# Nanobody against a Planctomycetota histidine kinase: interface mutations and their predicted effects

Target, a histidine kinase from a Planctomycetota bacterium (possibly one domain of it): MKRQTDAHLEALKQELRVTINELNLLHHPVYPGDPKRIREMELMVAELRQAIGERRALLNAPAPSTPHPG

Starting binder, a 126-residue nanobody: QVQLQESGGGLVQAGGSLTLSCAVSGLTSSIGSIGWFRQAPGKEREFVAAIYWDRPSTYYTDSVKGRFTISRDNAKNTVFLQMNSLKPEDTAVYYCAASKSFTLQRIRRPSDIDYWGQGTQVTVSS

In silico complex, binder last:
Amino acid sequence: MKRQTDAHLEALKQELRVTINELNLLHHPVYPGDPKRIREMELMVAELRQAIGERRALLNAPAPSTPHPG
Amino acid sequence: QVQLQESGGGLVQAGGSLTLSCAVSGLTSSIGSIGWFRQAPGKEREFVAAIYWDRPSTYYTDSVKGRFTISRDNAKNTVFLQMNSLKPEDTAVYYCAASKSFTLQRIRRPSDIDYWGQGTQVTVSS
Repeated sequence: MKRQTDAHLEALKQELRVTINELNLLHHPVYPGDPKRIREMELMVAELRQAIGERRALLNAPAPSTPHPG
Repeated sequence: QVQLQESGGGLVQAGGSLTLSCAVSGLTSSIGSIGWFRQAPGKEREFVAAIYWDRPSTYYTDSVKGRFTISRDNAKNTVFLQMNSLKPEDTAVYYCAASKSFTLQRIRRPSDIDYWGQGTQVTVSS
């Protein structure tokens, strides 16, 4: 089943991808990044995941007026 | 490639109201969030309020909650800051600021701002 998308959703997904990549670099087992920066990046990931979920719900929402438009 | 132009600053008595405007031009599709900072004499720029470019959520620093309202006119690419119940401590240069990021974590930090306006002076007399 194909999900609907738009330029805004793709921009959110792009920022999430970049943020996750940066966070992964900070989770080095020998040279870990600054804990404050890691926490900030984790908050950004959570915020972006929620925004993506909300955007997907809006794009897939049915019309509010009638369930049988035809 | 994005330009921000503030207007609406001025002198107002304590308890008064003022509306700031920020006209946004250029490649607006690159903006994820937009908001306002202020800088009082001898202090660092501090976050005031922000709105996401693509959704209605707004955020305010504690000292302005209930007094200031940020809003956006999508048709004109303009962001507003309505300031009510002004206090002398609100005196500052107010800057429109935009980030490419869709996150509050970046728009609240001056070092993460991608575009700045030139500033507009607000002076609140006691």

## The site and the starting interface

Histidine kinases are signalling proteins that pass on a phosphate group taken from ATP. Structures and rankings alike in this report came from computation; no binding was measured. Binder residues are numbered sequentially along the chain shown, not by an antibody scheme.

The starting nanobody was modelled against helical stretches of the target, mainly through its third binding loop, CDR3. Binder F102 sat against target H8, A11 and L12, and its backbone hydrogen-bonded to E15, which also received a hydrogen bond from binder S101. Further along the loop, T103 rested on target M44, E47 and L48, the backbone of L104 hydrogen-bonded to E47, and Q105 lay against L43 and M44. Binder R106 formed a salt bridge with target E22 and touched M44, while R109 paired with E40. Both arginines also lay near target R37, a like charge. From CDR2, binder Y52 hydrogen-bonded to E47, and D54 hydrogen-bonded to H8 and rested against it.

The site therefore offers a greasy strip (A11, L12, L43, M44, L48) bordered by acidic residues (E15, E22, E40, E47). Each round below introduced one or more mutations into the working design, the best-ranked design up to that point.

## Round 1: S to I at position 101

With S to I at position 101 in CDR3, the nanobody ranked worse than the starting design, which remained the working design. S101 had hydrogen-bonded to target E15. No binding pose of the variant was predicted with confidence, so its own contacts are unknown. The likely problem is that isoleucine's side chain is purely hydrocarbon and cannot replace that hydrogen bond.

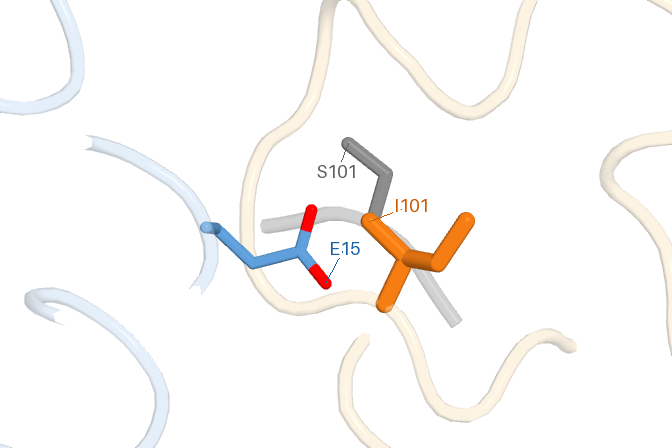
S to I at position 101, with the old side chain in gray, the new one in orange and target residue E15 in blue. Throughout, dashed lines are the polar contacts of just the one model drawn; the text goes by what most predictions agree on, which may be fewer bonds.

## Round 2: S to D at position 29, T to S at position 103, Q to L at position 105

This round combined S to D at position 29 in CDR1 with T to S at position 103 and Q to L at position 105, both in CDR3. The triple variant ranked better and became the working design. S103 now hydrogen-bonded to target E47, where T103 had only rested on M44, E47 and L48. L105 kept the contacts of Q105 with L43 and M44, and its greasy side chain probably suits those two residues better. Position 29 had no steady contact before or after. Elsewhere, binder R55 gained a salt bridge with E54, and R106 added a salt bridge with E15 and a hydrogen bond to T19. The round does not show how much each mutation contributed.

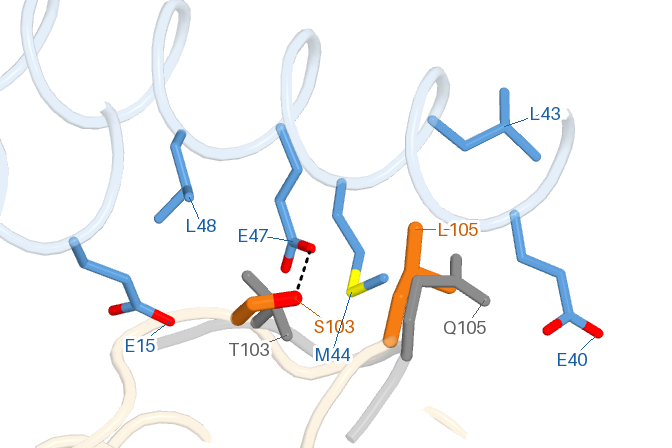
T to S at position 103 and Q to L at position 105, with target residues E15, E40, L43, M44, E47 and L48.

## Round 3: P to D at position 56, K to R at position 100, S to T at position 103, D to E at position 112

These four mutations, one in CDR2 and three in CDR3, gave a variant inferior by the score, and the working design was kept. Only S103 had a steady target contact beforehand, its hydrogen bond to E47. Residues 56, 100 and 112 had none. The model did not settle on a reliable pose, and the four changes cannot be separated here.

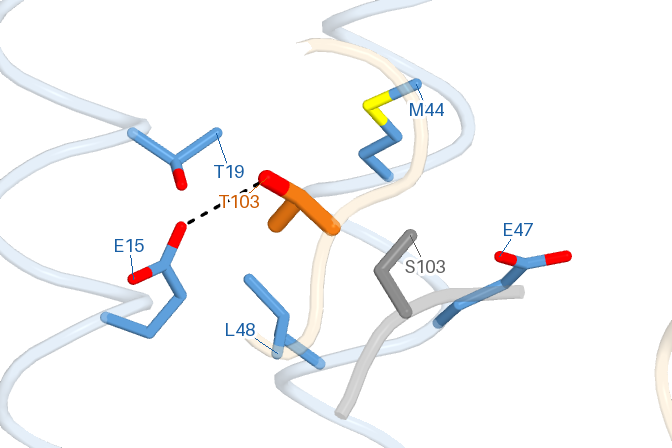
S to T at position 103, with target residues E15, T19, M44, E47 and L48.

## Round 4: S to D at position 103

Replacing S with D at position 103 ranked far worse, so the working design did not change. S103 had hydrogen-bonded to target E47. Aspartate is also negatively charged, and repulsion between the two acids is the probable reason, although the variant's pose was too uncertain to show it.

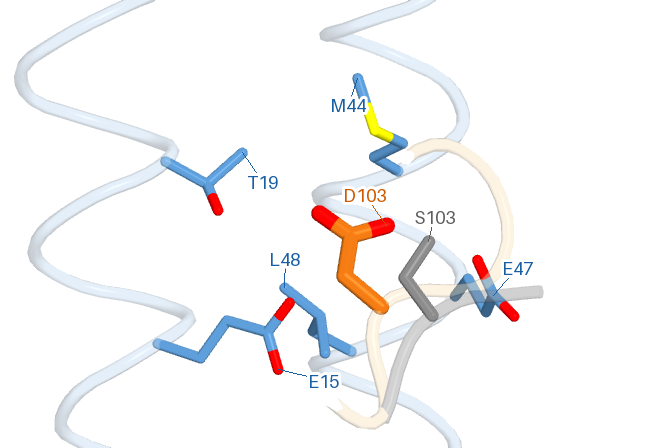
S to D at position 103, laid onto the earlier design's pose, with target residues E15, T19, M44, E47 and L48.

## Round 5: R to K at position 55, F to S at position 102, S to Y at position 103, R to N at position 108

This set changed one CDR2 residue and three in CDR3, and it was far inferior by the score; the working design stood. Three of the replaced residues had clear roles. R55 paired with target E54 and lay against A51, F102 covered H8, A11 and L12, and S103 hydrogen-bonded to E47. R108 made only slight contact with E40. Serine at position 102 is small and polar, so it probably covered the greasy patch poorly, but the round cannot divide the loss among the four.

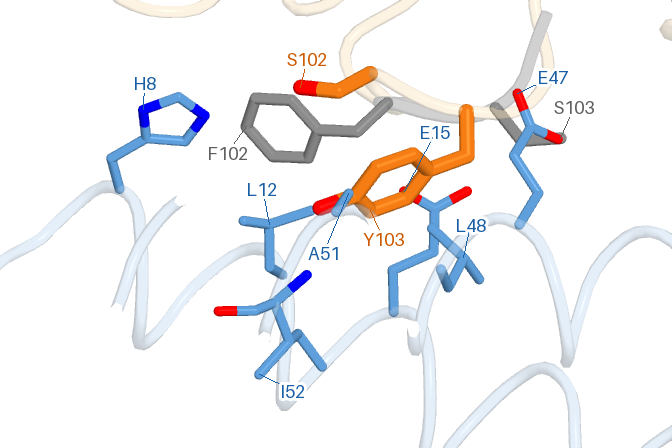
F to S at position 102 and S to Y at position 103, laid onto the earlier design's pose, with target residues H8, L12, E15, E47, L48, A51 and I52.

## Round 6: S to T at position 103

Tested alone, S to T at position 103 ranked worse, and the working design was retained. Threonine keeps the hydroxyl group of serine and adds a methyl group. The hydrogen bond from S103 to target E47 may therefore depend on a very small side chain, though no trustworthy pose was available to confirm this. The result also suggests that the serine introduced in round 2 was helpful in its own right.

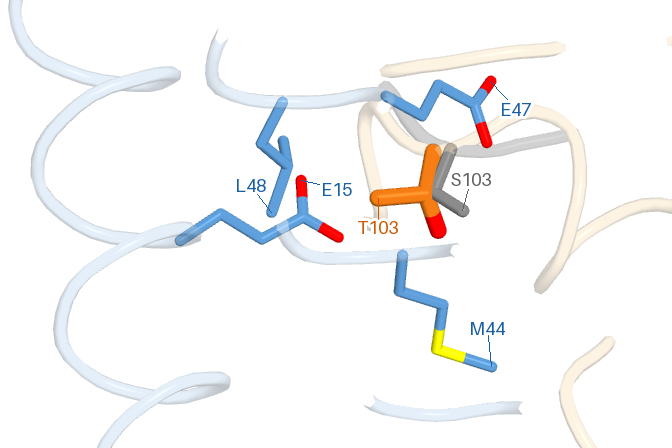
S to T at position 103, with target residues E15, M44, E47 and L48.

## Round 7: Y to F at position 52, D to N at position 54, R to M at position 55, R to F at position 106

Three CDR2 mutations and one in CDR3 together ranked far worse, leaving the working design in place. The hydrogen bond from Y52 to target E47, the contacts of D54 with H8 and the salt bridge from R55 to E54 were all at stake. So were the salt bridges from R106 to E15 and E22. The set removed three charged side chains facing charged or polar target residues, which probably weakened the predicted binding, but no single change can be blamed.

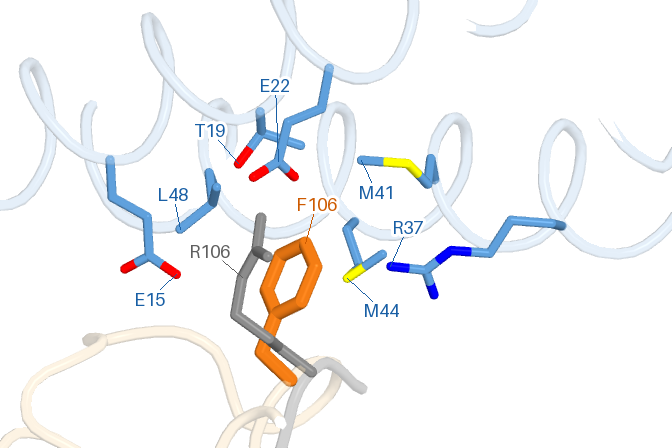
R to F at position 106, laid onto the earlier design's pose, with target residues E15, T19, E22, R37, M41, M44 and L48.

## Round 8: D to E at position 54, S to A at position 101, S to M at position 103

The variant with these three mutations was far inferior by the score, and the working design carried on. D54 had contacted target H8, S101 had hydrogen-bonded to E15, and S103 to E47. Neither alanine nor methionine can offer a hydroxyl group, so both serine hydrogen bonds were probably lost. Glutamate keeps the charge of D54 but is longer, and its share of the loss is unknown.

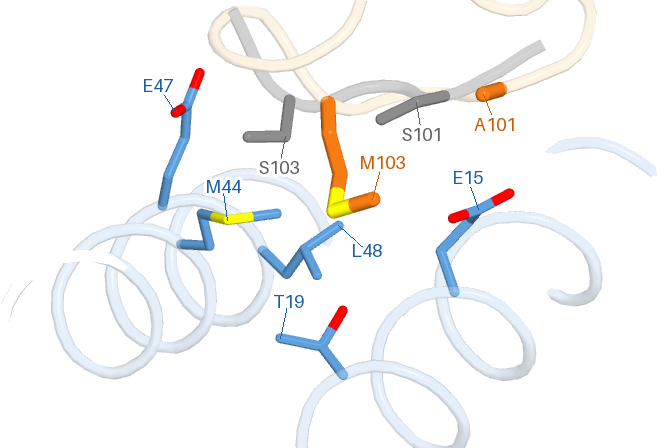
S to M at position 103 and S to A at position 101, with target residues E15, T19, M44, E47 and L48.

## Round 9: S to K at position 101

S to K at position 101 ranked worse, and the working design was unchanged. Lysine could in principle attract target E15, the hydrogen-bonding partner of S101, so charge alone would have predicted a gain. Its much longer side chain may not fit where serine did. Without a dependable pose, that remains a guess.

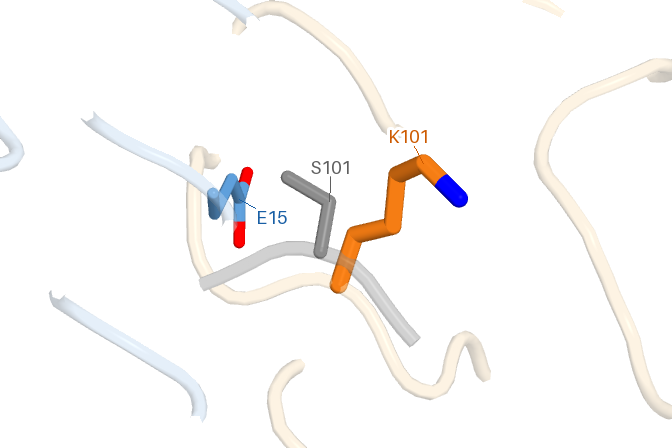
S to K at position 101, with target residue E15.

## Round 10: D to Q at position 54, S to K at position 103, R to K at position 106

Together these mutations ranked far worse, and the working design was kept. D54 had contacted target H8, S103 had hydrogen-bonded to E47, and R106 had joined E15, E22 and T19 while touching M44. Lysine at position 106 preserves the positive charge but has a single amine in place of arginine's broader group, so it may serve several partners less well. The three effects remain entangled.

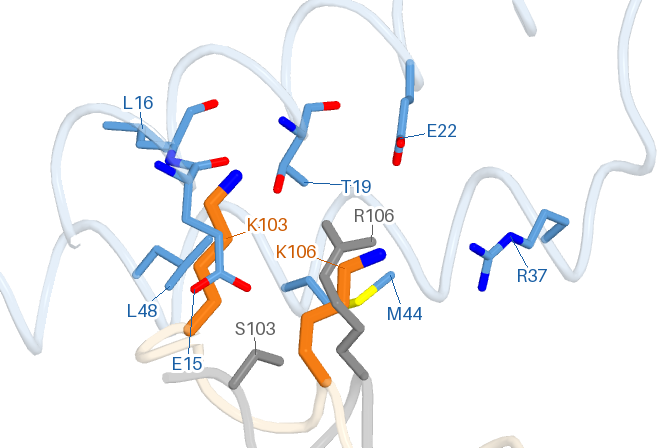
R to K at position 106 and S to K at position 103, laid onto the earlier design's pose, with target residues E15, L16, T19, E22, R37, M44 and L48.

## Round 11: D to Q at position 54

On its own, D to Q at position 54 was inferior by the score, and the working design stayed. D54 had hydrogen-bonded to target H8 and rested against it. Glutamine is longer and uncharged, and either difference could have disturbed that contact; the variant's uncertain pose does not say which.

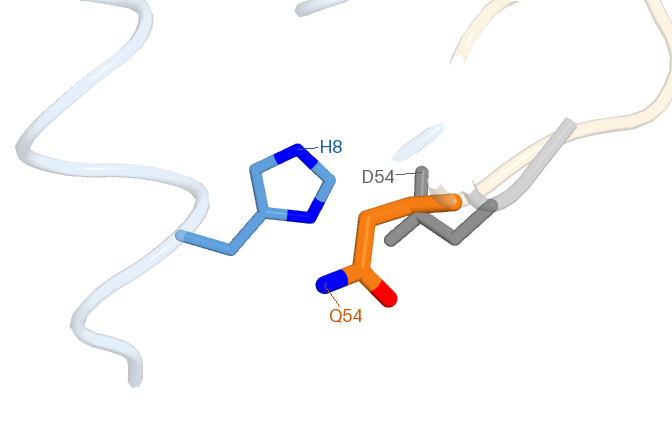
D to Q at position 54, with target residue H8.

## Round 12: F to Q at position 102

F to Q at position 102 ranked worse, so the working design was not replaced. The ring of F102 had covered target H8, A11 and L12, while its backbone bonded to E15. Glutamine is polar and lacks a ring, making it a probable mismatch for A11 and L12.

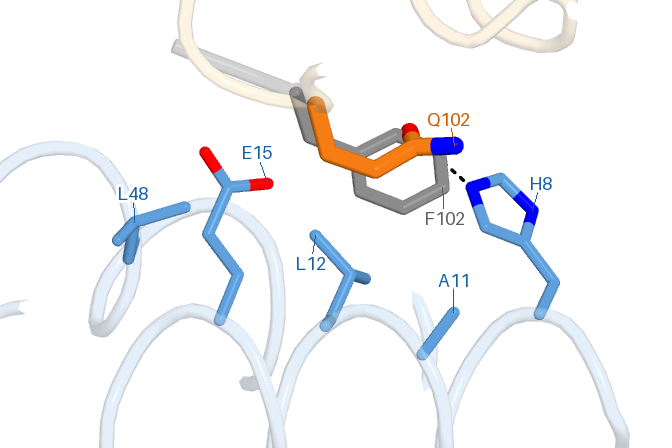
F to Q at position 102, with target residues H8, A11, L12, E15 and L48.

## Round 13: R to N at position 109

R to N at position 109 ranked better and became the working design. By this stage R109 no longer had its salt bridge with target E40 and simply lay near R37, another positive charge. N109 made no steady contact, so the gain probably came from relieving repulsion.

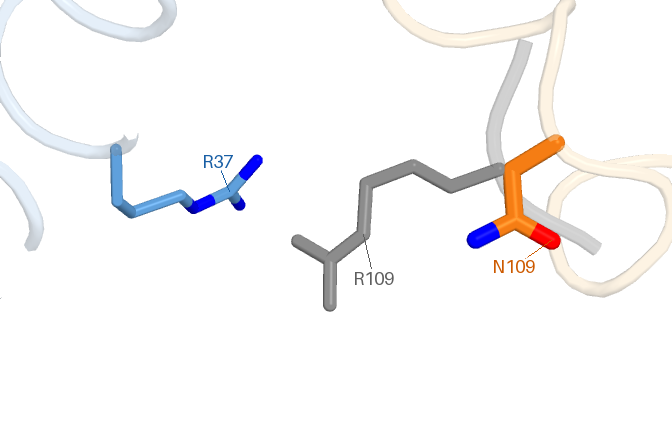
R to N at position 109, with target residue R37.

## Round 14: T to I at position 28, S to T at position 33, Y to N at position 52, D to E at position 112

With two mutations in CDR1, one in CDR2 and one in CDR3, this variant ranked better and became the working design. The contacts do not explain why. Y52 had hydrogen-bonded to target E47 and rested against it, whereas N52 touched nothing steadily. The other three positions had no steady contact before or after. The credit belongs to the set, not to any one member.

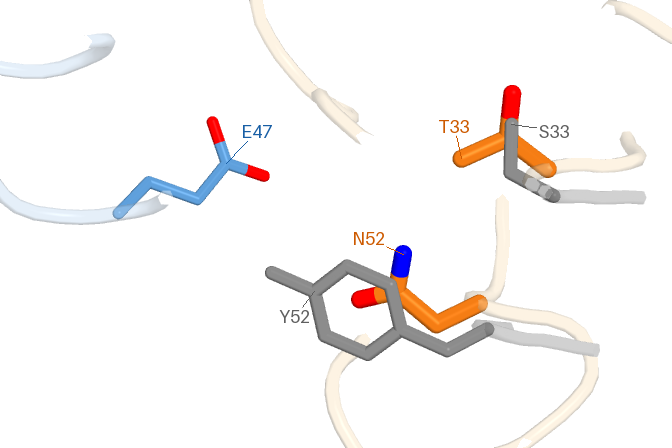
Y to N at position 52 and S to T at position 33, with target residue E47.

## Round 15: I to F at position 107

I to F at position 107 in CDR3 ranked about level with the working design, which was kept. Neither side chain made a steady target contact, consistent with the lack of any clear effect.

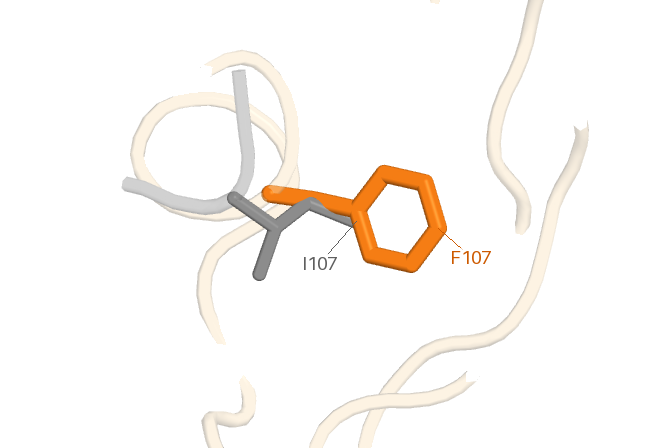
I to F at position 107, with no target residue close enough to be drawn.

## Round 16: S to R at position 103

S to R at position 103 ranked far worse, and the working design remained. Arginine's charge is opposite to that of target E47, the partner of S103, yet this did not rescue the variant. The side chain's bulk is the likelier obstacle, though its pose was not reliably predicted.

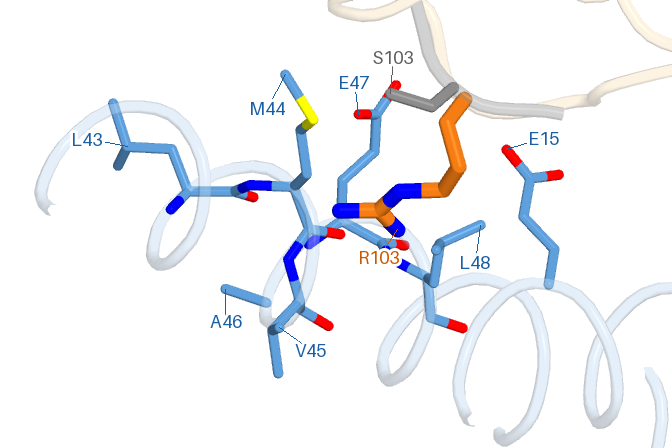
S to R at position 103, laid onto the earlier design's pose, with target residues E15, L43, M44, V45, A46, E47 and L48.

## Round 17: R to L at position 55, F to I at position 102, L to M at position 104, L to N at position 105

This set was far inferior by the score, and the working design held. It replaced the R55 partner of target E54, the F102 ring over H8, A11 and L12, and L105 against L43 and M44. L104 had bonded to E47 through its backbone, which its mutation does not remove. Polar asparagine probably suited L43 and M44 poorly, but the losses cannot be apportioned.

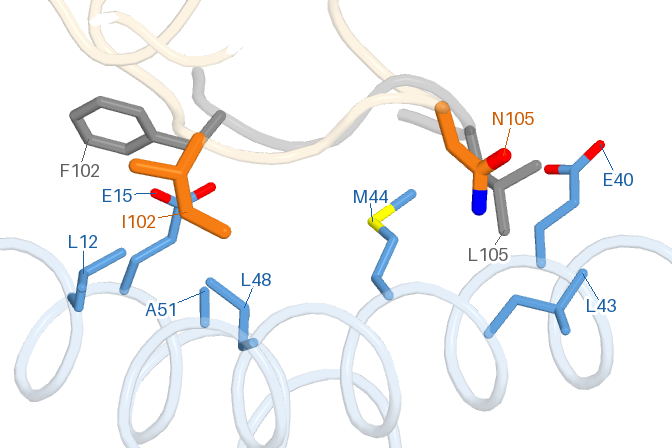
F to I at position 102 and L to N at position 105, with target residues L12, E15, E40, L43, M44, L48 and A51.

## Round 18: S to I at position 101, F to W at position 102, S to N at position 103, R to K at position 106

These four neighbouring CDR3 mutations ranked far worse, and the working design was not displaced. They altered the contacts with target E15 and E47, the cover over H8, A11 and L12, and the arginine shared by E15, E22 and T19. Tryptophan is aromatic but larger than phenylalanine; whether it would be tolerated alone is unresolved.

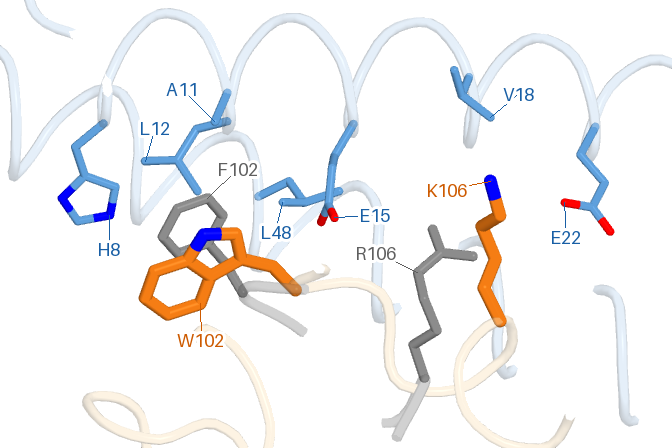
F to W at position 102 and R to K at position 106, with target residues H8, A11, L12, E15, V18, E22 and L48.

## The final design

The best design overall was the one from round 14, which ranked far better than the start and had a confidently predicted interface.

Final binder: QVQLQESGGGLVQAGGSLTLSCAVSGLIDSIGTIGWFRQAPGKEREFVAAINWDRPSTYYTDSVKGRFTISRDNAKNTVFLQMNSLKPEDTAVYYCAASKSFSLLRIRNPSEIDYWGQGTQVTVSS

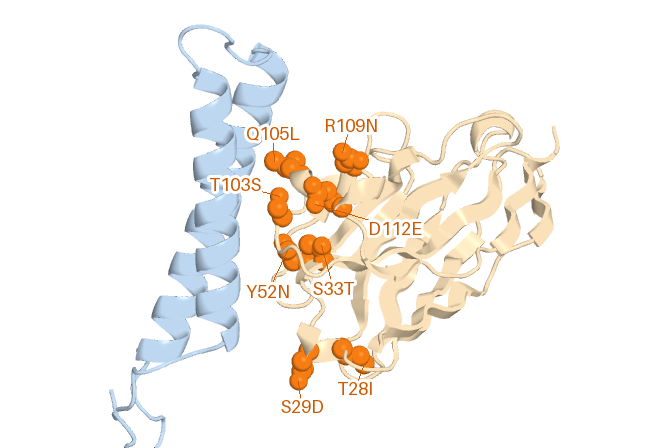
The whole final complex, with the target in pale blue, the binder in pale orange and the side chains that differ from the start as orange spheres.

## What this target wants from a binder

The predictions favor a CDR3 that alternates small polar, greasy and positively charged side chains. At position 103, serine is best supported: threonine, aspartate and arginine each ranked lower alone, so both bulk and negative charge beside target E47 look unwelcome. Serine is also favored at position 101, facing E15, where isoleucine and lysine each did worse.

Phenylalanine at position 102 suits H8, A11 and L12. Glutamine lost ground there alone, while serine, isoleucine and tryptophan were tried only in failing groups. Leucine at position 105 is a sensible match for L43 and M44, although its benefit was never isolated. Arginine at position 106 can reach E15, E22 and T19, and R55 in CDR2 can pair with E54; the case for keeping both rests on their contacts and on grouped mutations. Aspartate at position 54 is favored opposite H8, since glutamine alone ranked lower.

Positive charge helps only where an acidic partner is in reach. Near R37 it is better avoided, as the gain at position 109 suggests. Finally, a lost contact is not always a predicted loss: Y52 gave up its bond to E47 within a group that ranked better, for reasons the contacts leave open.